The binder covered a patch on an archaeal polymerase nucleotidyl transferase domain-containing protein where hydrophobic side chains from helices, strands and loops lay between aspartates and basic residues. Everything said here about structure and binding is a presumably sensible estimate from structure prediction, and none of it was measured.

Target sequence: MDKTANKIDKKTYQLIKKHLKFLKKFKPQKIILFGSRARGEHLEGSDVDLIIISENFQGVEFRERISRAYGLWDKKQNLDIICYTPEEIKKRINQLGIVQQAVKEGIEIKY

Starting design, an 88-residue minibinder: MDDEEFLLQFISGASEPARSEVLRFYRIMRHAAGDYSREEVYRRVEKHFDGIMKKYPEDRPALNKIRLLILLLLDEEIDKIEAERRSQ

Predicted complex (target, then binder):
Amino acid sequence: MDKTANKIDKKTYQLIKKHLKFLKKFKPQKIILFGSRARGEHLEGSDVDLIIISENFQGVEFRERISRAYGLWDKKQNLDIICYTPEEIKKRINQLGIVQQAVKEGIEIKY
Amino acid sequence: MDDEEFLLQFISGASEPARSEVLRFYRIMRHAAGDYSREEVYRRVEKHFDGIMKKYPEDRPALNKIRLLILLLLDEEIDKIEAERRSQ
């Protein structure tokens, strides 16, 4: 049994799973759930907070990455997406800030 | 697109006073980002958003999303400033 699935409530997991086919278009190396849903503190209607890590973001402008990702998500569910290459995330994880905290609290989504 | 155009895509659910305050704050912080450590930039963002969320409680959902985006945009700006300084 995947222990990651036991750490995430079933509704959050199904929402992420439902949209994986769209997120896979970025060919991600890793998807990390963070924020209140990863901490088990979410209210109904809370955003789904994801870090998408993909080499395919190389050469794509930062804002464009986020705009493309939001275009793939079901508009009925609020979404917060951070998009990085593996090299970029390695840099950010060593800096105090939102990304370091997100990775520390985050739950990797197996897909 | 520019940063303010980008931010406007995501703050449309907030009231006009809140949107105006956030955009003004972002302009100030972007201009001043090279004058602060990354930690101090984050502290100032957190302080601003703690205040504005108390002032406009109905706007909290939109304000939380824009806080994240502003932190990301400022990280990018600080990276540019640091890279320029190393190349000199």

Helix 4 of the binder supplied most of the interface, with helices 1 and 3 also touching the target. Each trial was made from, and compared with, the best design so far, called the parent.

Trial 1 was Glu76→Leu in helix 4, where the glutamate lay against target Phe62 and formed a salt bridge with target Arg92. The mutation made no real difference to predicted complex formation and was not kept. Leucine retained the Phe62 contact without the salt bridge, which suggested that this charge pair was dispensable.

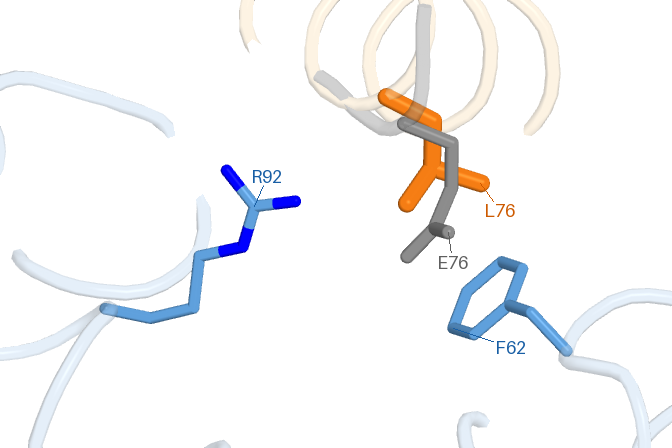
Glu76→Leu beside target Phe62 and Arg92, with the old side chain in gray, the new one in orange and target residues in blue. Here and below, any dashes link polar atoms that lie close in one sampled model; the text follows the consensus of the predictions, so the two can differ.

Trial 2, Leu71→Tyr, changed a helix 4 residue resting on target Ile98. It appeared to have little effect on modelled binding, and the parent stayed. Tyrosine met the same isoleucine, its ring and hydroxyl finding no further partner.

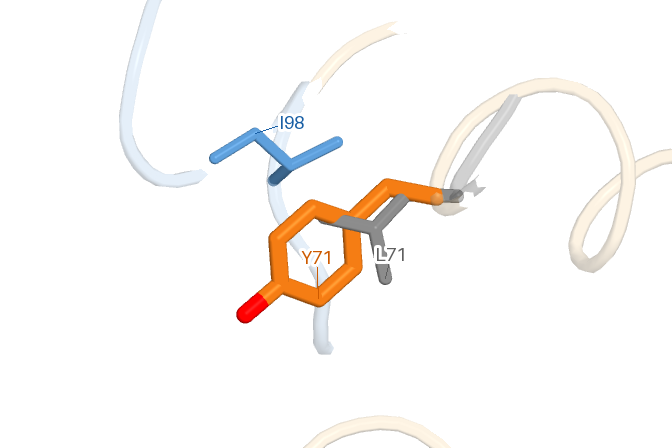
Leu71→Tyr with target Ile98.

Trial 3 was Arg38→Lys in helix 3, where the arginine sat near another positive charge, target Arg92. The binder ended up predicted to bind about as well as before, so arginine remained. Lysine touched target Leu96 and hydrogen-bonded to its backbone, but binder Leu68 and Asp75 lost some packing, perhaps offsetting that gain.

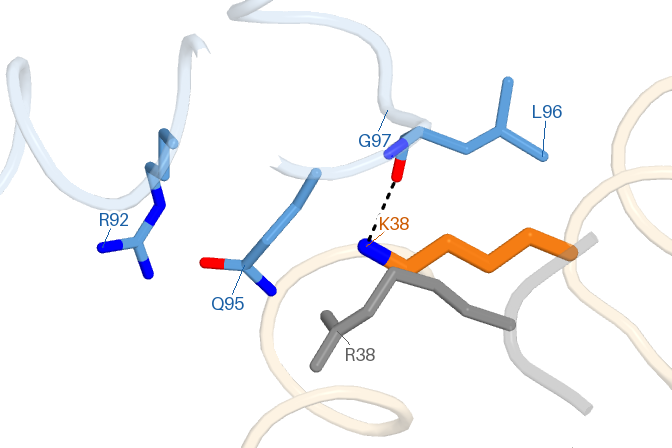
Arg38→Lys among target Arg92, Gln95, Leu96 and Gly97.

Trial 4 combined Gln9→Asn in helix 1 with Leu68→Val in helix 4. The glutamine had only grazed target Ser67, while the leucine lay on target Asp80 and Ile98. The computed effect on binding was detrimental, and both were dropped. Asn9 made no lasting contact, Val68 reached only Ile98, and binder Lys65 lost its hydrogen bond to the backbone of target Leu79. Valine may have been too short, though neither mutation was tested alone.

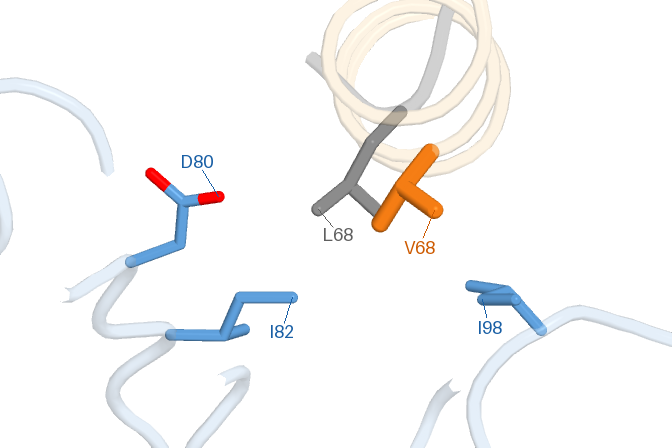
Leu68→Val with target Asp80, Ile82 and Ile98.

Trial 5, Phe6→Arg, replaced a helix 1 ring lying against target Arg63 and Ile66. This variant was predicted to bind far more loosely and was discarded. It could not be placed reliably on the target, but trading hydrophobic packing for a positive charge beside Arg63 was a plausible cause.

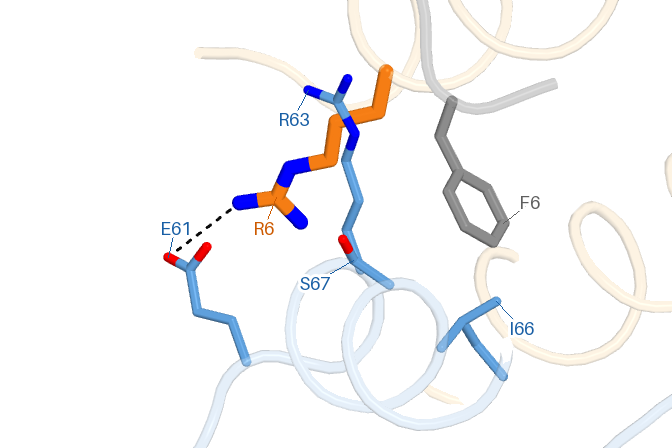
Phe6→Arg with target Glu61, Arg63, Ile66 and Ser67.

Trial 6, Arg38→His, returned to the arginine near target Arg92. Predicted binding strength was higher than for the parent, and this design took its place. Histidine lay against target Gln95 and hydrogen-bonded to it, while binder Tyr42, Leu68 and Leu72 picked up target Ile98, Ile82 and Tyr84, respectively. Being mostly neutral, it probably relieved repulsion in a way that lysine could not.

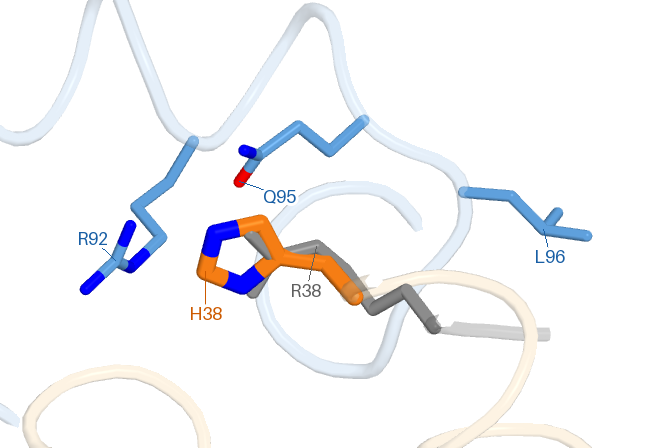
Arg38→His with target Arg92, Gln95 and Leu96.

Trial 7 paired Tyr42→Asn in helix 3 with Leu68→Glu. The tyrosine had covered target Gly97 and Ile98, and the leucine target Asp80, Ile82 and Ile98. The predicted consequence for complex formation was a large loss, and neither was kept. No trustworthy bound arrangement emerged. Both mutations removed hydrophobic surface, and glutamate would have brought a like charge toward Asp80, so either or both could have been responsible.

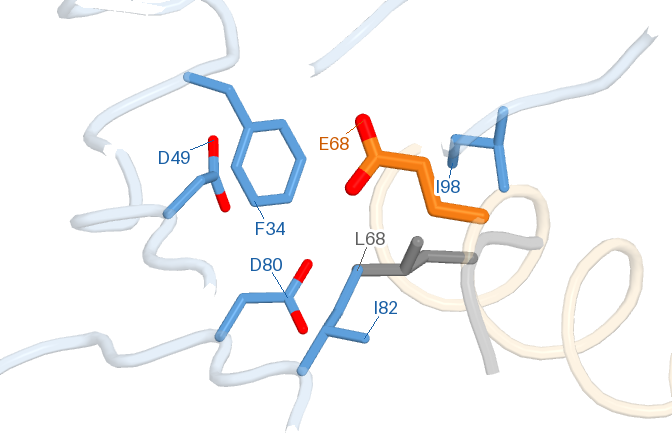
Leu68→Glu with target Phe34, Asp49, Asp80, Ile82 and Ile98.

Trial 8 was Glu39→Val, at a helix 3 position leaning on target Leu96. It appeared to impair modelled binding, so glutamate stayed. Valine still touched Leu96, leaving the result unexplained by contacts, although its branched side chain generally suits a helix less well.

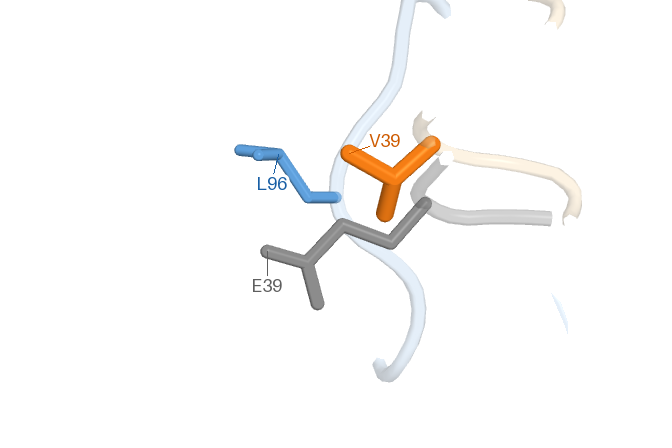
Glu39→Val beside target Leu96.

Trial 9, Arg43→His, altered a helix 3 residue with no persistent partner on the target. The binder came out with about the same expected affinity, and the parent was retained. Histidine merely brushed target Leu96, presumably too lightly to matter.

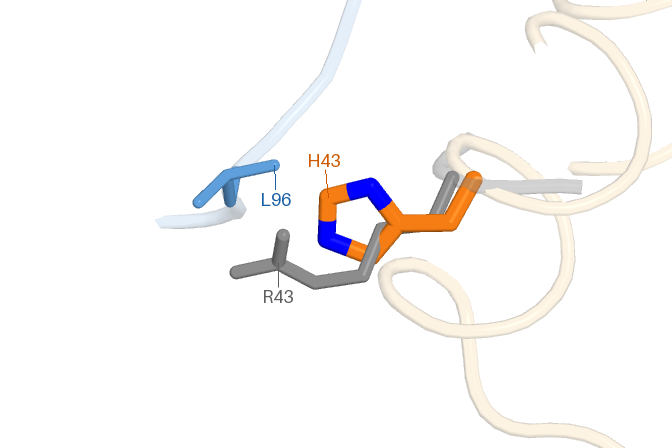
Arg43→His near target Leu96.

Trial 10 was Tyr42→Ser, at the ring over target Gly97 and Ile98. The effect on predicted binding was unfavorable, and tyrosine remained. Serine had no regular contact with the target, and binder Lys65 and Leu72 lost their packing against target Asp80 and Tyr84, respectively. The ring may therefore have helped to seat helix 4 as well.

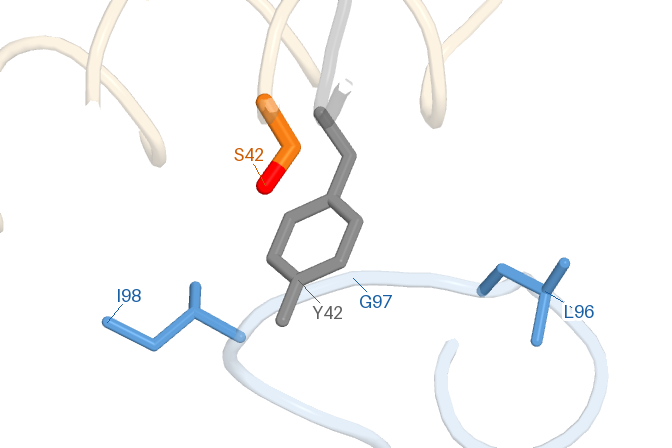
Tyr42→Ser with target Leu96, Gly97 and Ile98.

Trial 11, Asp79→Glu, lengthened a helix 4 side chain that formed salt bridges with target Lys91 and Arg92. This binder was predicted to hold the target more loosely and was set aside. Glutamate paired only with Lys91, binder Arg86 came near that same positive lysine, and binder His38 lost its hydrogen bond to target Gln95. Since the charge was unchanged, the reach of the carboxylate seemed to be what mattered.

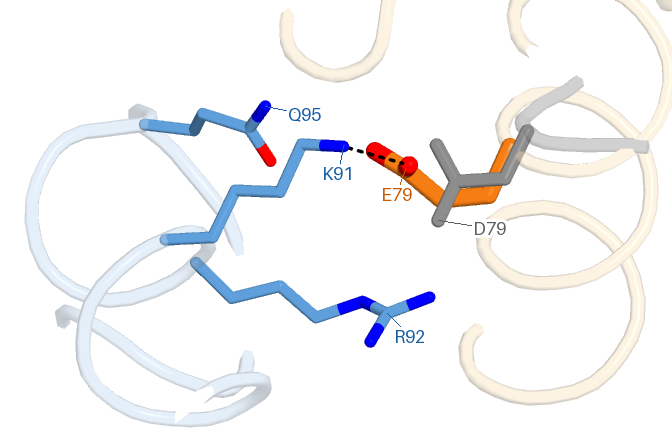
Asp79→Glu with target Lys91, Arg92 and Gln95.

Trial 12 was Leu68→Phe, at the leucine over target Asp80, Ile82 and Ile98. Computed binding strength was lower than for the parent, which stayed. The ring kept those neighbors and added target Phe34, but binder Lys65 lost its salt bridge to Asp80, and binder Leu72 left target Tyr84. The extra bulk probably disturbed the surrounding fit.

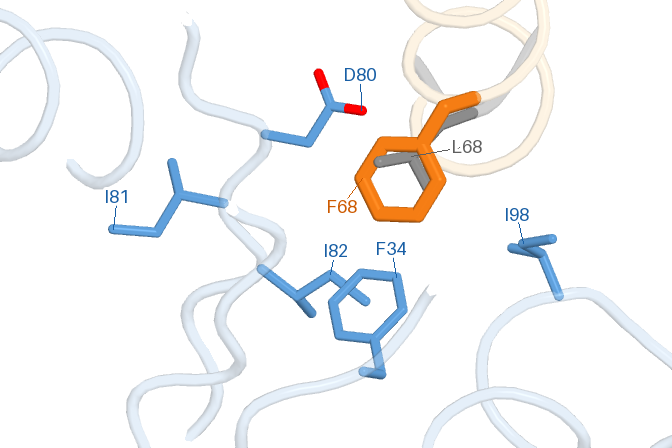
Leu68→Phe among target Phe34, Asp80, Ile82 and Ile98.

Trial 13, Leu72→Glu, changed a helix 4 residue in contact with target Phe62, Ile82 and Tyr84. The result was a gain in predicted complex formation, and this became the parent. Glutamate preserved that packing and hydrogen-bonded to the backbone of target Cys83. Binder Glu39 gained a hydrogen bond to the backbone of target Leu96, binder Arg43 settled against that leucine, and binder Asn64 bonded to target Asp49. These gains apparently outweighed losing the His38 hydrogen bond and some contacts with target Arg92, including the salt bridge from binder Glu76.

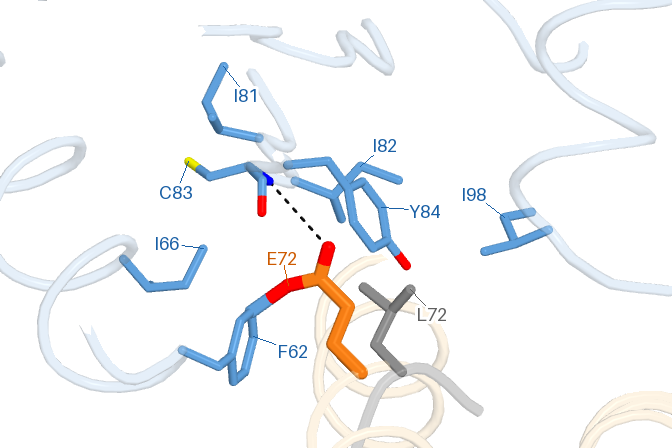
Leu72→Glu with target Phe62, Ile82, Cys83, Tyr84 and their neighbors.

Trial 14 was Arg44→Lys, at a helix 3 position with no consistent target contact. It appeared to leave modelled binding much as it was and was not carried forward. Lysine found no partner either, and although binder Leu68 slipped off target Ile82, that seemed to cost little.

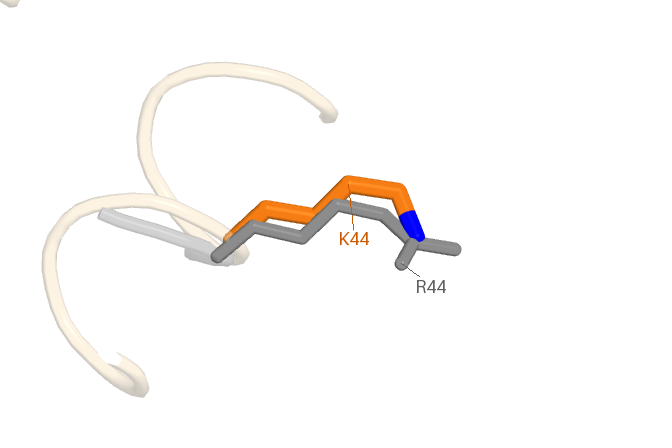
Arg44→Lys, with no target residue near enough to be drawn.

Trial 15 combined Glu39→Asp with Lys65→Arg in helix 4. The glutamate had touched target Leu96 and bonded to its backbone. The lysine had lain against target Asp80 in a salt bridge and hydrogen-bonded to target Tyr70 and the Leu79 backbone. The binder ended up predicted to bind better, and both mutations entered the parent. Asp39 preserved the Leu96 contacts. Arg65 gave up Leu79 but kept the other interactions, adding a salt bridge to target Asp47 and packing against Tyr70. Binder Glu72 also gained a hydrogen bond to target Tyr84. Arginine's broad charged group plausibly suited the neighboring aspartates, but the contributions of the two mutations could not be separated.

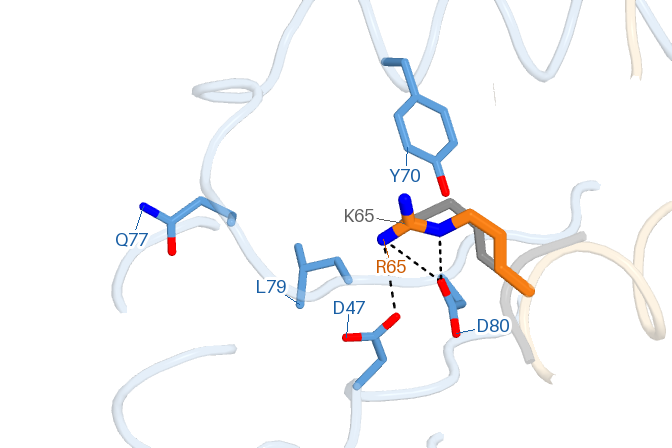
Lys65→Arg with target Asp47, Tyr70, Gln77, Leu79 and Asp80.

Trial 16, His38→Arg, restored the starting residue at a position where histidine, in this parent, lay against target Gln95 and again hydrogen-bonded to it. The computed effect on binding was detrimental, so histidine stayed. Arginine once more sat close to target Arg92, and binder Asp75 lost its packing there and its hydrogen bond to Gln95. This supported the idea that repulsion had handicapped the starting design.

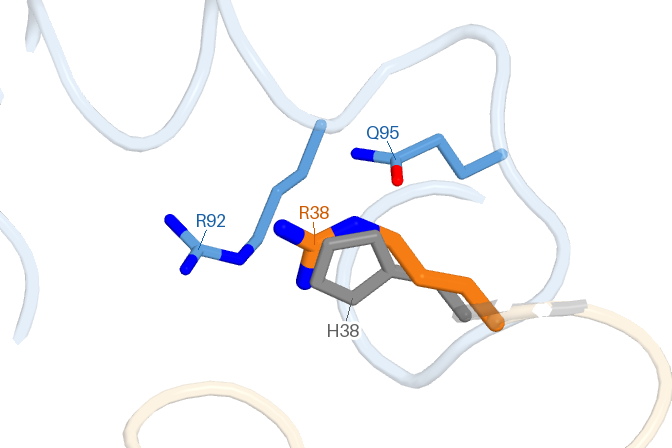
His38→Arg with target Arg92 and Gln95.

The best design was therefore the one from trial 15, carrying Arg38→His, Glu39→Asp, Lys65→Arg and Leu72→Glu. It was predicted to bind far better than the start, with a confidently modelled interface.

Final sequence: MDDEEFLLQFISGASEPARSEVLRFYRIMRHAAGDYSHDEVYRRVEKHFDGIMKKYPEDRPALNRIRLLILELLDEEIDKIEAERRSQ

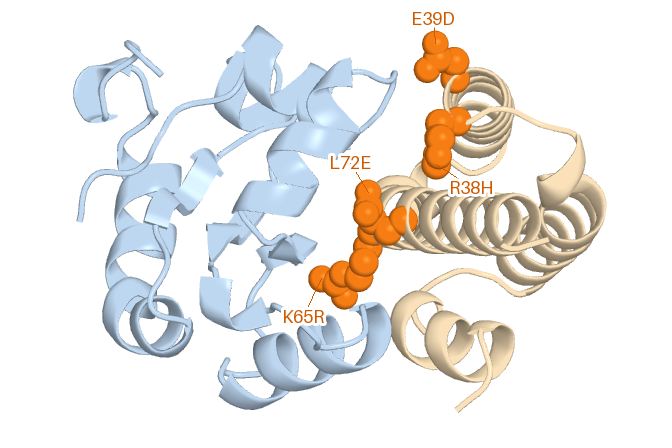
The whole final complex, with the target in pale blue, the binder in pale orange and the side chains that differ from the start as orange spheres.

The predictions favored a binder whose helix 4 combined hydrophobic packing with well-placed charges. Binder Leu68, Leu69, Leu71 and Leu73 covered the patch around target Phe62, Ile82 and Ile98. Position 68 did best with leucine, whereas 71 tolerated tyrosine. At 72, glutamate was preferred to leucine, probably because it could both pack and hydrogen-bond. Toward one end of the helix, binder Asn64 and Arg65 met the target's aspartates, though the arginine was only tested together with Asp39. Toward the other, binder Asp75 and Asp79 met the basic patch of target Lys91 and Arg92.

On the other helices, the predictions favored aromatic rings at binder positions 6 and 42, histidine at 38 facing target Gln95, and an acidic residue at 39 beside target Leu96. Binder positions 43, 44 and 76 were indifferent to the mutations tried. The changes to avoid, by these predictions, were arginine at 6 or 38 near the target's own arginines, valine at 39, a small polar residue at 42, extra bulk at 68 and a longer acid at 79. Valine and glutamate at 68 were also suspect, though each was seen only alongside another mutation.